# A Minibinder Against a NIPSNAP Domain, One Mutant at a Time

Our starting design is a 78-residue minibinder that rests a strand and a helix against its target, a NIPSNAP domain-containing protein from Mycobacteriaceae.

The starting design: SAPLSVFAVSRFEVDPDDPSRGSFRLEMEERRARDADGRVVLPVYRRTVRGDMSPPAAEQLFAREARELAALIEELEQ

The target: MTVVSFVLLRPKPGTNWDAIQKHIKKGCDLARKHGAENVTTLWNVAGGPATGTLAVLSSTADWTSYGKVQESMMADADMQALMSDPKSPIASWETYLSQTIPDI

Predicted starting complex, target first:
Amino acid sequence: MTVVSFVLLRPKPGTNWDAIQKHIKKGCDLARKHGAENVTTLWNVAGGPATGTLAVLSSTADWTSYGKVQESMMADADMQALMSDPKSPIASWETYLSQTIPDI
Amino acid sequence: SAPLSVFAVSRFEVDPDDPSRGSFRLEMEERRARDADGRVVLPVYRRTVRGDMSPPAAEQLFAREARELAALIEELEQ
């Protein structure tokens, strides 16, 4: 059993790709620093209303590890600075938590 | 034994007029399998949080709620 976090991100209108990539990379690097595994970023290049959104997937071995990673990230000064950045290219984000179904 | 049914959705939207603030919403729900009559065998856990706050405050609140949910799930699976 693995816990999977799926974060859907919507950029601010008119924000360039370079700013989006830099912001997302910092967040992903911080997630990895604090123990998130299999951190993967997706760009929705074809999908009607979903076109131009991004997704970040990550995993942890169990729910306890997920909780520890989240607490550790939120205590990190670099993560707090990233979230407080008034120039953030991100207008909104949504987080979905799942766990794997064993044997399928 | 019974399949664990969990979803957790948090959403944050930055205030377009003040990037230091935004609206936060959190919905968490845990349900368990049903008996032959369709009744839930275990208590339904549900948490809903809404408020205007800074992005770091919203993420700290989400992290706290996620840790509490994680602890509950680990307890119930034992």
């Amino acid at each position: 059993m693995t816990v999977v976090s799926f974060v859907l991100l919507r950029p601010k209108p008119g924000t360039n790709w370079d700013a989006i990539q830099k912001h997302i990379k910092k967040g992903c690097d911080l997630a990895r620093k604090h123990g998130a595994e299999n951190v993967t970023t997706l760009w929705n290049v074809a999908g009607g209303p979903a076109t131009g959104t991004l997704a970040v997937l990550s995993s942890t071995a169990d729910w306890t590890s997920y909780g520890k990673v989240q607490e550790s990230m939120m205590a990190d000064a670099d993560m707090q600075a990233l979230m407080s950045d008034p120039k953030s290219p991100i207008a909104s984000w949504e987080t979905y938590l799942s766990q794997t179904i064993p044997d399928i | 034994s019974a399949p664990l049914s969990v979803f957790a959705v948090s959403r944050f939207e930055v205030d377009p007029d003040d990037p230091s603030r935004g609206s936060f919403r959190l919905e968490m729900e845990e349900r368990r399998a049903r008996d032959a009559d369709g009744r839930v065998v275990l208590p339904v856990y549900r948490r809903t949080v809404r408020g205007d706050m800074s992005p770091p405050a919203a993420e700290q609140l989400f992290a706290r709620e996620a840790r509490e949910l994680a602890a509950l799930i680990e307890e119930l699976e034992q």

Every structure and every effect on binding here is a computer prediction, not a measurement.

The binder's first strand pairs with a target strand: binder A8, S10, F12 and V14 make backbone hydrogen bonds to target L97, T95, W93 and A91, respectively. The binder's helix lies alongside. It begins with P55 and P56 against target M83, passes target M74, Q70 and Y66, and brings A70 and I73 onto target W63.

Each mutant is made from the best design so far, the template, and is compared with it.

## Along the helix and its neighboring strand

What happens with Q60S+I73E, both in the binder's helix? Predicted affinity is far lower, and no reliable binding pose emerges. Binder Q60 only grazes target M74 and Q80, whereas I73 lies against target W63. A charge in place of that hydrophobic contact is the likelier problem, though the two swaps are not separated.

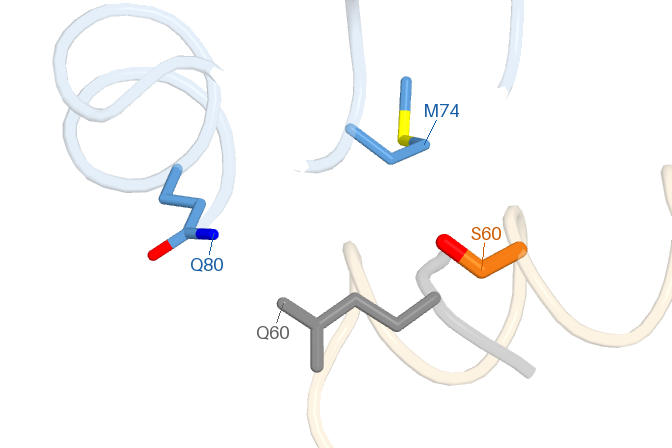
The Q60S swap near target M74 and Q80, with the old side chain in gray, the new one in orange and target residues in blue. In every panel, a dashed line is a polar contact in that particular model; only those that persist from model to model count as bonds in the text.

How about P55L, at the start of the helix? This mutant scores below the template, and its placement is uncertain. Binder P55 touches target M83. Leucine is hydrophobic too, so the loss may concern shape: proline is compact, rigid and well suited to a helix's first turn.

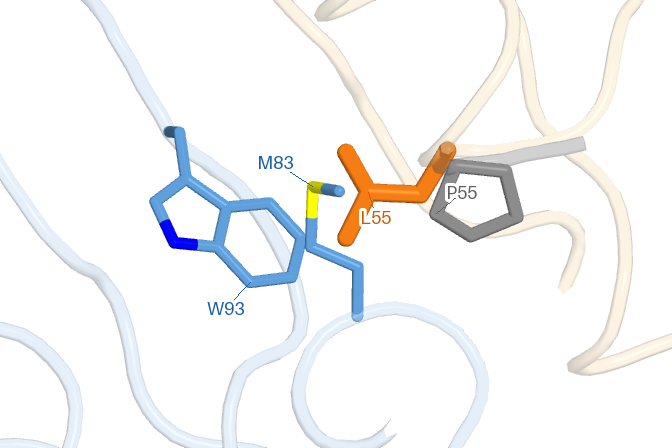
P55L beside target M83 and W93.

What does E74S do at the other end? The prediction hardly moves. Binder E74 sits near target D62, another negative charge, while serine is neutral and just brushes target W63 and T64. That repulsion apparently costs little, and we keep the template.

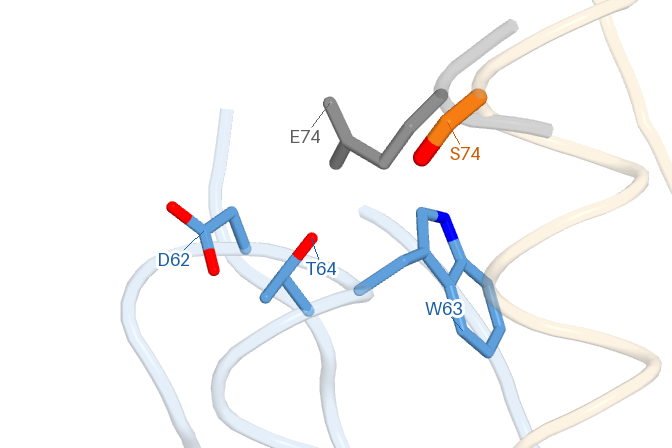
E74S with target D62, W63 and T64.

Suppose we change strand and helix together, with F12G+I73L? The modelled interaction gets weaker, with no dependable pose. Binder F12 meets target W93 through both backbone and side chain, and I73 meets target W63. Leucine keeps the character of isoleucine, but glycine removes a whole ring and tends to loosen a strand, which makes it the more plausible cause.

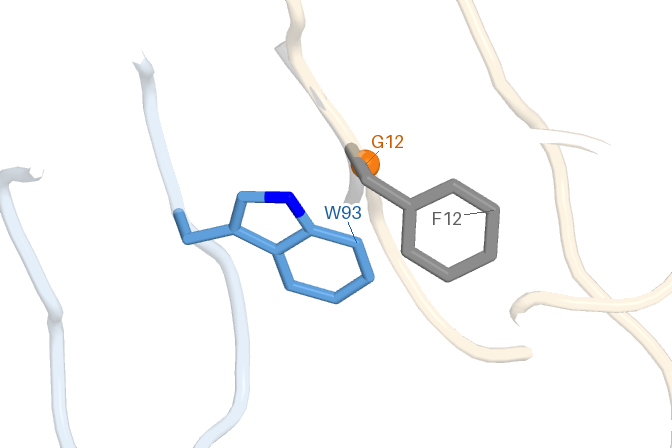
F12G next to target W93.

Where does Q60P+A70E land? It comes out far behind in the prediction, and the binder cannot be placed with confidence. Binder Q60 has little contact to lose, but proline within a helix interrupts its hydrogen bonds. Meanwhile, glutamate puts a charge where binder A70 rests on target W63. Either could contribute.

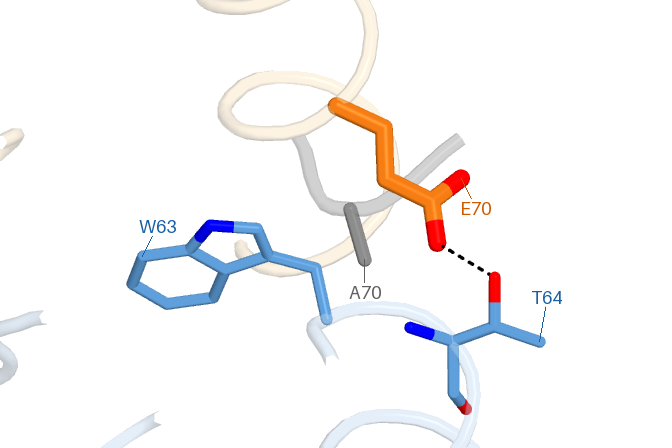
The A70E swap near target W63 and T64.

What about F62I, one hydrophobic side chain for another? Predicted affinity is lower, and the pose is too uncertain to read. Binder F62 reaches from the helix to T95 on the target's strand. Isoleucine is shorter and branches close to the backbone, so it may be unable to span that gap.

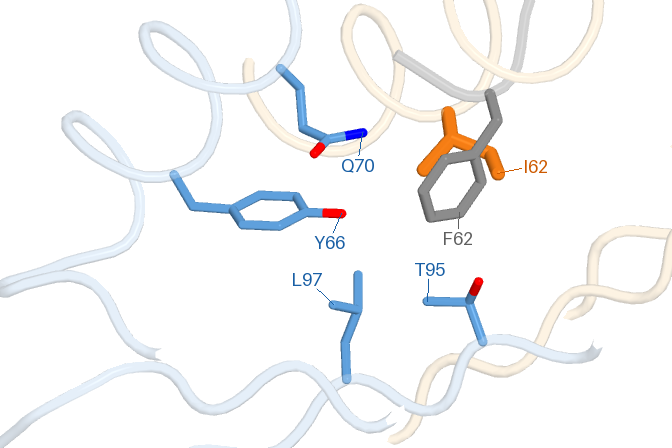
F62I among target Y66, Q70, T95 and L97.

## The paired strand and the loop beyond it

How does R11Y+A70V fare? It scores about level with the template, which stays. Binder R11 gives up its salt bridge to target E94, but the tyrosine lies against E94 and S92, perhaps compensating. Valine at binder position 70 keeps the contact with target W63. Elsewhere, binder A66 loses touch with target Y66, and binder E74 is no longer close to target D62, so small gains and losses may be cancelling.

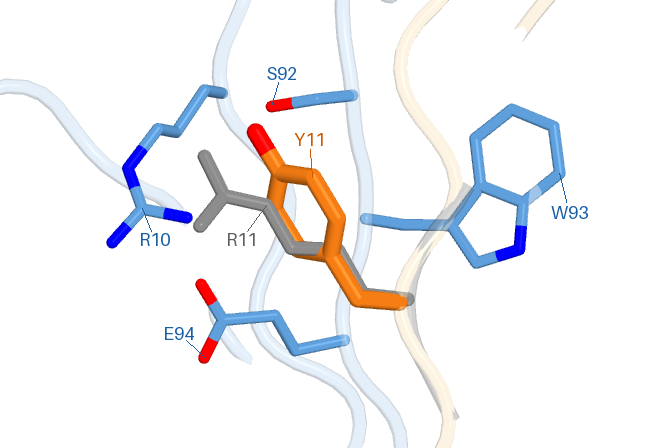
R11Y alongside target R10, S92, W93 and E94.

And A8R+F12V, both on the paired strand? The mutant comes out behind in the prediction, without a trustworthy pose. Arginine brings bulk and charge to the spot where binder A8 meets hydrophobic target L97, and valine offers target W93 less surface than F12 does. This pair alone cannot tell us which matters.

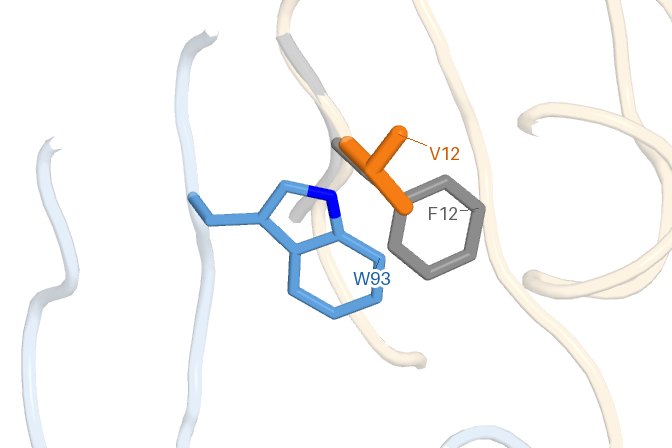
F12V beside target W93.

What would you expect from E13P+P19N? It scores below the template, and the binder's position is left in doubt. Binder E13 touches target S92, and P19, in the following loop, touches target P86. A proline at 13 could distort the strand between the hydrogen bonds of F12 and V14, while asparagine at 19 could loosen the loop.

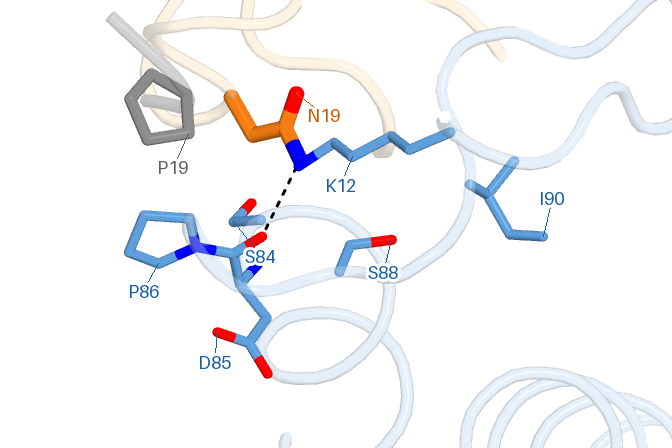
P19N near target K12, S84, D85, P86, S88 and I90.

## The target-facing side of the helix

What does Q60I change? Predicted affinity is essentially the same, and the swap is not kept. Binder Q60 skims target M74 and Q80, and isoleucine skims only M74. The position seems too peripheral for this added hydrophobic surface to count.

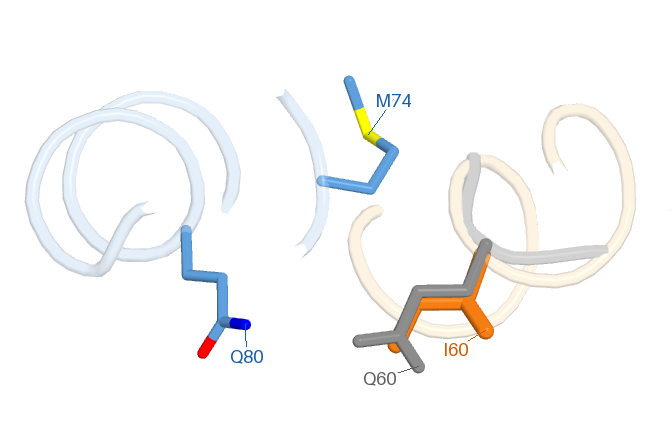
Q60I with target M74 and Q80.

What about A70E on its own? The modelled interaction gets weaker, and no convincing pose remains. Alanine and valine can both sit against target W63, so the longer, charged glutamate probably fits that aromatic surface poorly. The drop is smaller than with Q60P+A70E, suggesting that the proline there adds damage of its own.

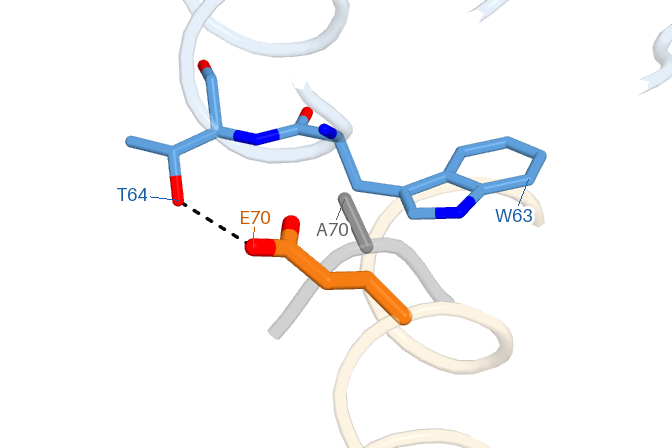
A70E beside target W63 and T64.

How do the neighboring swaps E59V+Q60W turn out? They come out behind in the prediction, with the pose unresolved. Binder E59 lies against target M74 and M83 and hydrogen-bonds to target W93. A valine side chain cannot make that bond, which may explain the loss, although a bulky tryptophan at 60 could also crowd the rim.

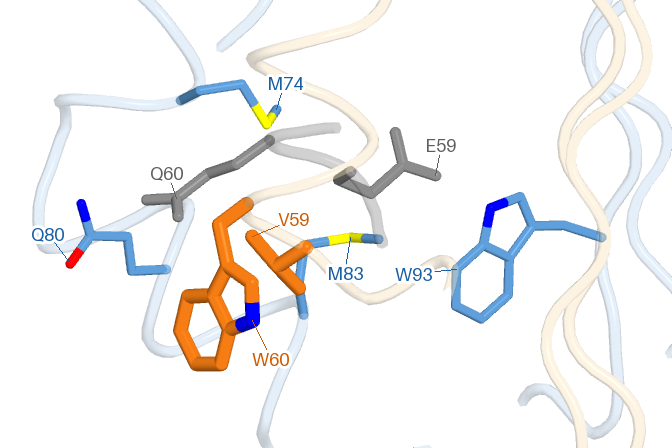
E59V+Q60W among target M74, Q80, M83 and W93.

What happens with F62R+A66I, a helical turn apart? Predicted affinity is far higher, and this mutant becomes the template. Binder position 62 trades its contact with target T95 for hydrogen bonds to target Y66 and Q70. Binder A66 touches only target Y66, whereas isoleucine also reaches target L97. Nearby, binder R67 loses a contact with target G67.

The chemistry looks complementary: arginine carries hydrogen-bond donors out to polar groups, and isoleucine fills hydrophobic space beside them. Because the swaps arrive together, neither can take the credit alone.

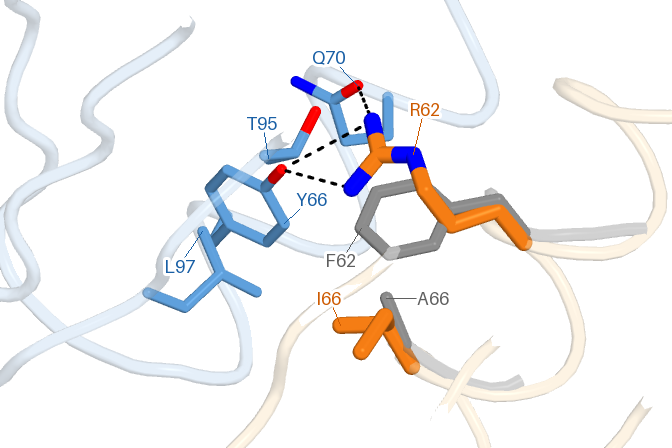
F62R+A66I with target Y66, Q70, T95 and L97.

From this template, where does R62A+R67V take us? The modelled interaction gets much weaker. Alanine at binder position 62 loses the hydrogen bonds to target Y66 and Q70 and finds no lasting contact. Valine at 67 loses the salt bridge to target E71 and only brushes target W63, Y66 and G67. Binder A8 also stops nestling against target L97. Together the arginines appear to matter a great deal, though their shares are unknown.

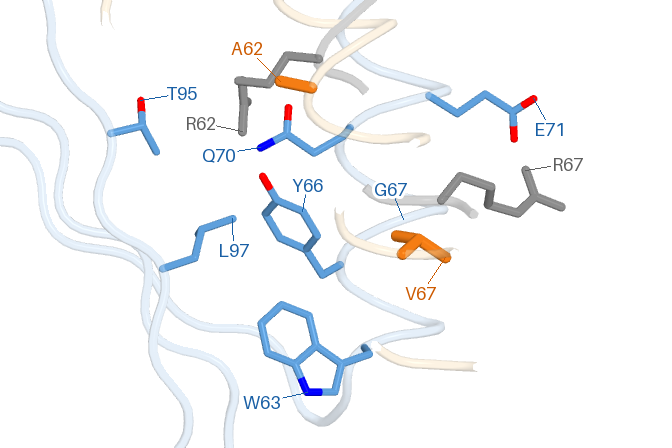
R62A+R67V near target W63, Y66, G67, Q70 and E71.

## The rim and the binder's sheet

What do you make of F7S+P56L? It scores above the template, and both swaps are carried forward. Binder position 7 has no consistent contact with the target before or after. At 56, proline touches target M83, while leucine reaches both M83 and Q80. That wider contact is a reasonable explanation, but an indirect effect of F7S remains possible.

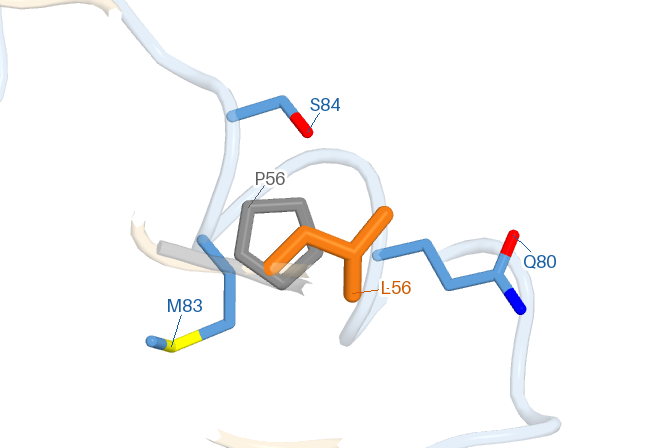
P56L beside target Q80, M83 and S84.

And V9S, back on the paired strand? Predicted affinity is about unchanged, so valine stays. Both side chains lie against target Y96, which suggests that this contact does not depend on a hydrophobic binder residue.

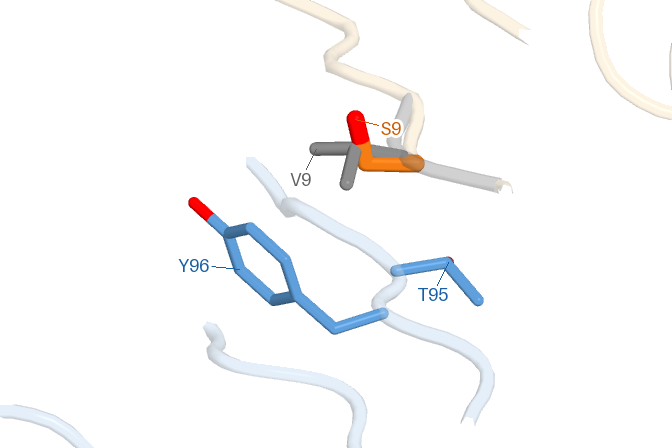
V9S next to target T95 and Y96.

What about E30I, on the binder's second strand? It comes out ahead in the prediction and becomes the template. Neither glutamate nor isoleucine holds any contact with the target, so the contacts do not explain the gain. Isoleucine favors strands and might steady the binder's sheet, but that is conjecture.

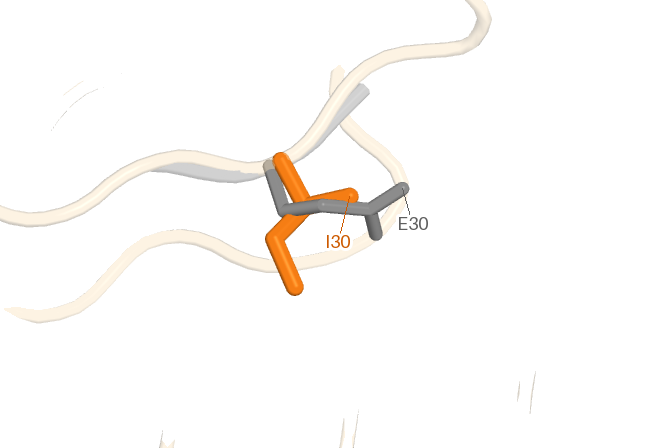
E30I, with no target residue close enough to be drawn.

How do two familiar swaps, F12V+I73L, behave on this template? The mutant scores about the same and is not kept. Binder V12 retains both the backbone hydrogen bond and the side-chain contact with target W93, L73 still rests on target W63, and R62 gains a contact with target T95. This points toward F12G and A8R as the trouble in the earlier pairs, although the present template may simply be more forgiving.

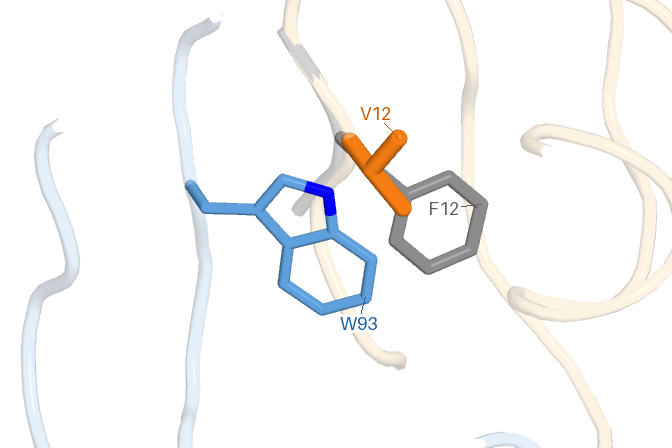
The F12V swap against target W93.

What does A8G+S10L do to the strand? Predicted affinity is lower. The backbone hydrogen bonds to target L97 and T95 survive, but glycine loses the side-chain contact that binder A8 makes with L97, and leucine at 10 adds no new one. The missing methyl group and a more flexible strand could account for this, though the leucine may contribute too.

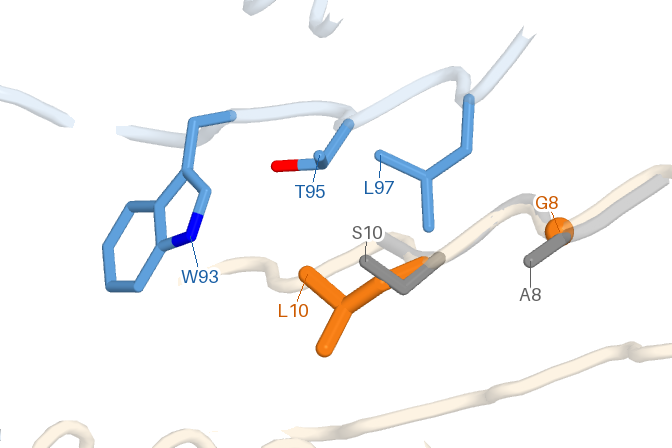
A8G+S10L alongside target W93, T95 and L97.

## The whole interface

The best design of the series carries F7S+E30I+P56L+F62R+A66I. Its predicted affinity is far higher than that of the start, and its interface is modelled with confidence.

Its sequence: SAPLSVSAVSRFEVDPDDPSRGSFRLEMEIRRARDADGRVVLPVYRRTVRGDMSPLAAEQLRAREIRELAALIEELEQ

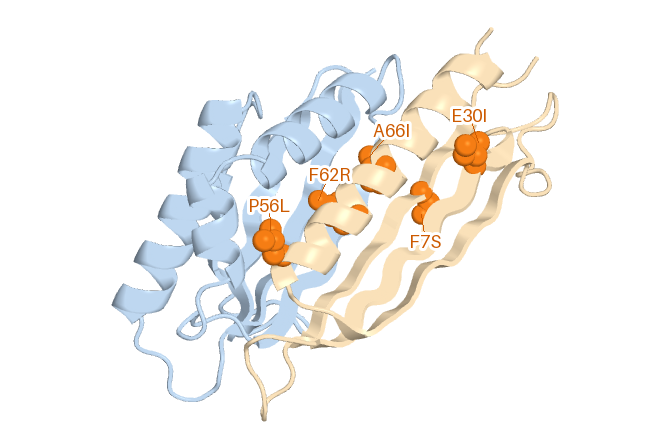
The whole final complex, with the target in pale blue, the binder in pale orange and the side chains that differ from the start as orange spheres.

So what does this target want from a binder? The predictions favor a regular strand that pairs with the target from A91 to L97, through the backbone of binder positions 8, 10, 12 and 14. They favor a small hydrophobic side chain at 8, against target L97, and a hydrophobic one at 12, against target W93, where valine can serve in a strong template.

On the binder's helix, they favor arginine at 62, bonding to target Y66 and Q70, together with isoleucine at 66, against target Y66 and L97. They also support keeping binder E59 for target W93 and binder R67 for target E71, though both are tested only in pairs. Target W63 is best met by nonpolar side chains at binder positions 70 and 73. At the helix's start, the preferred design keeps proline at 55 and has leucine at 56, and away from the interface it has isoleucine at 30. Binder positions 9, 11, 60 and 74 allow some latitude.

The predictions argue against glutamate at the positions resting on target W63, against shortening the binder's long side chains at 59, 62 and 67, and against combinations that put glycine or proline in the paired strand or proline inside the helix.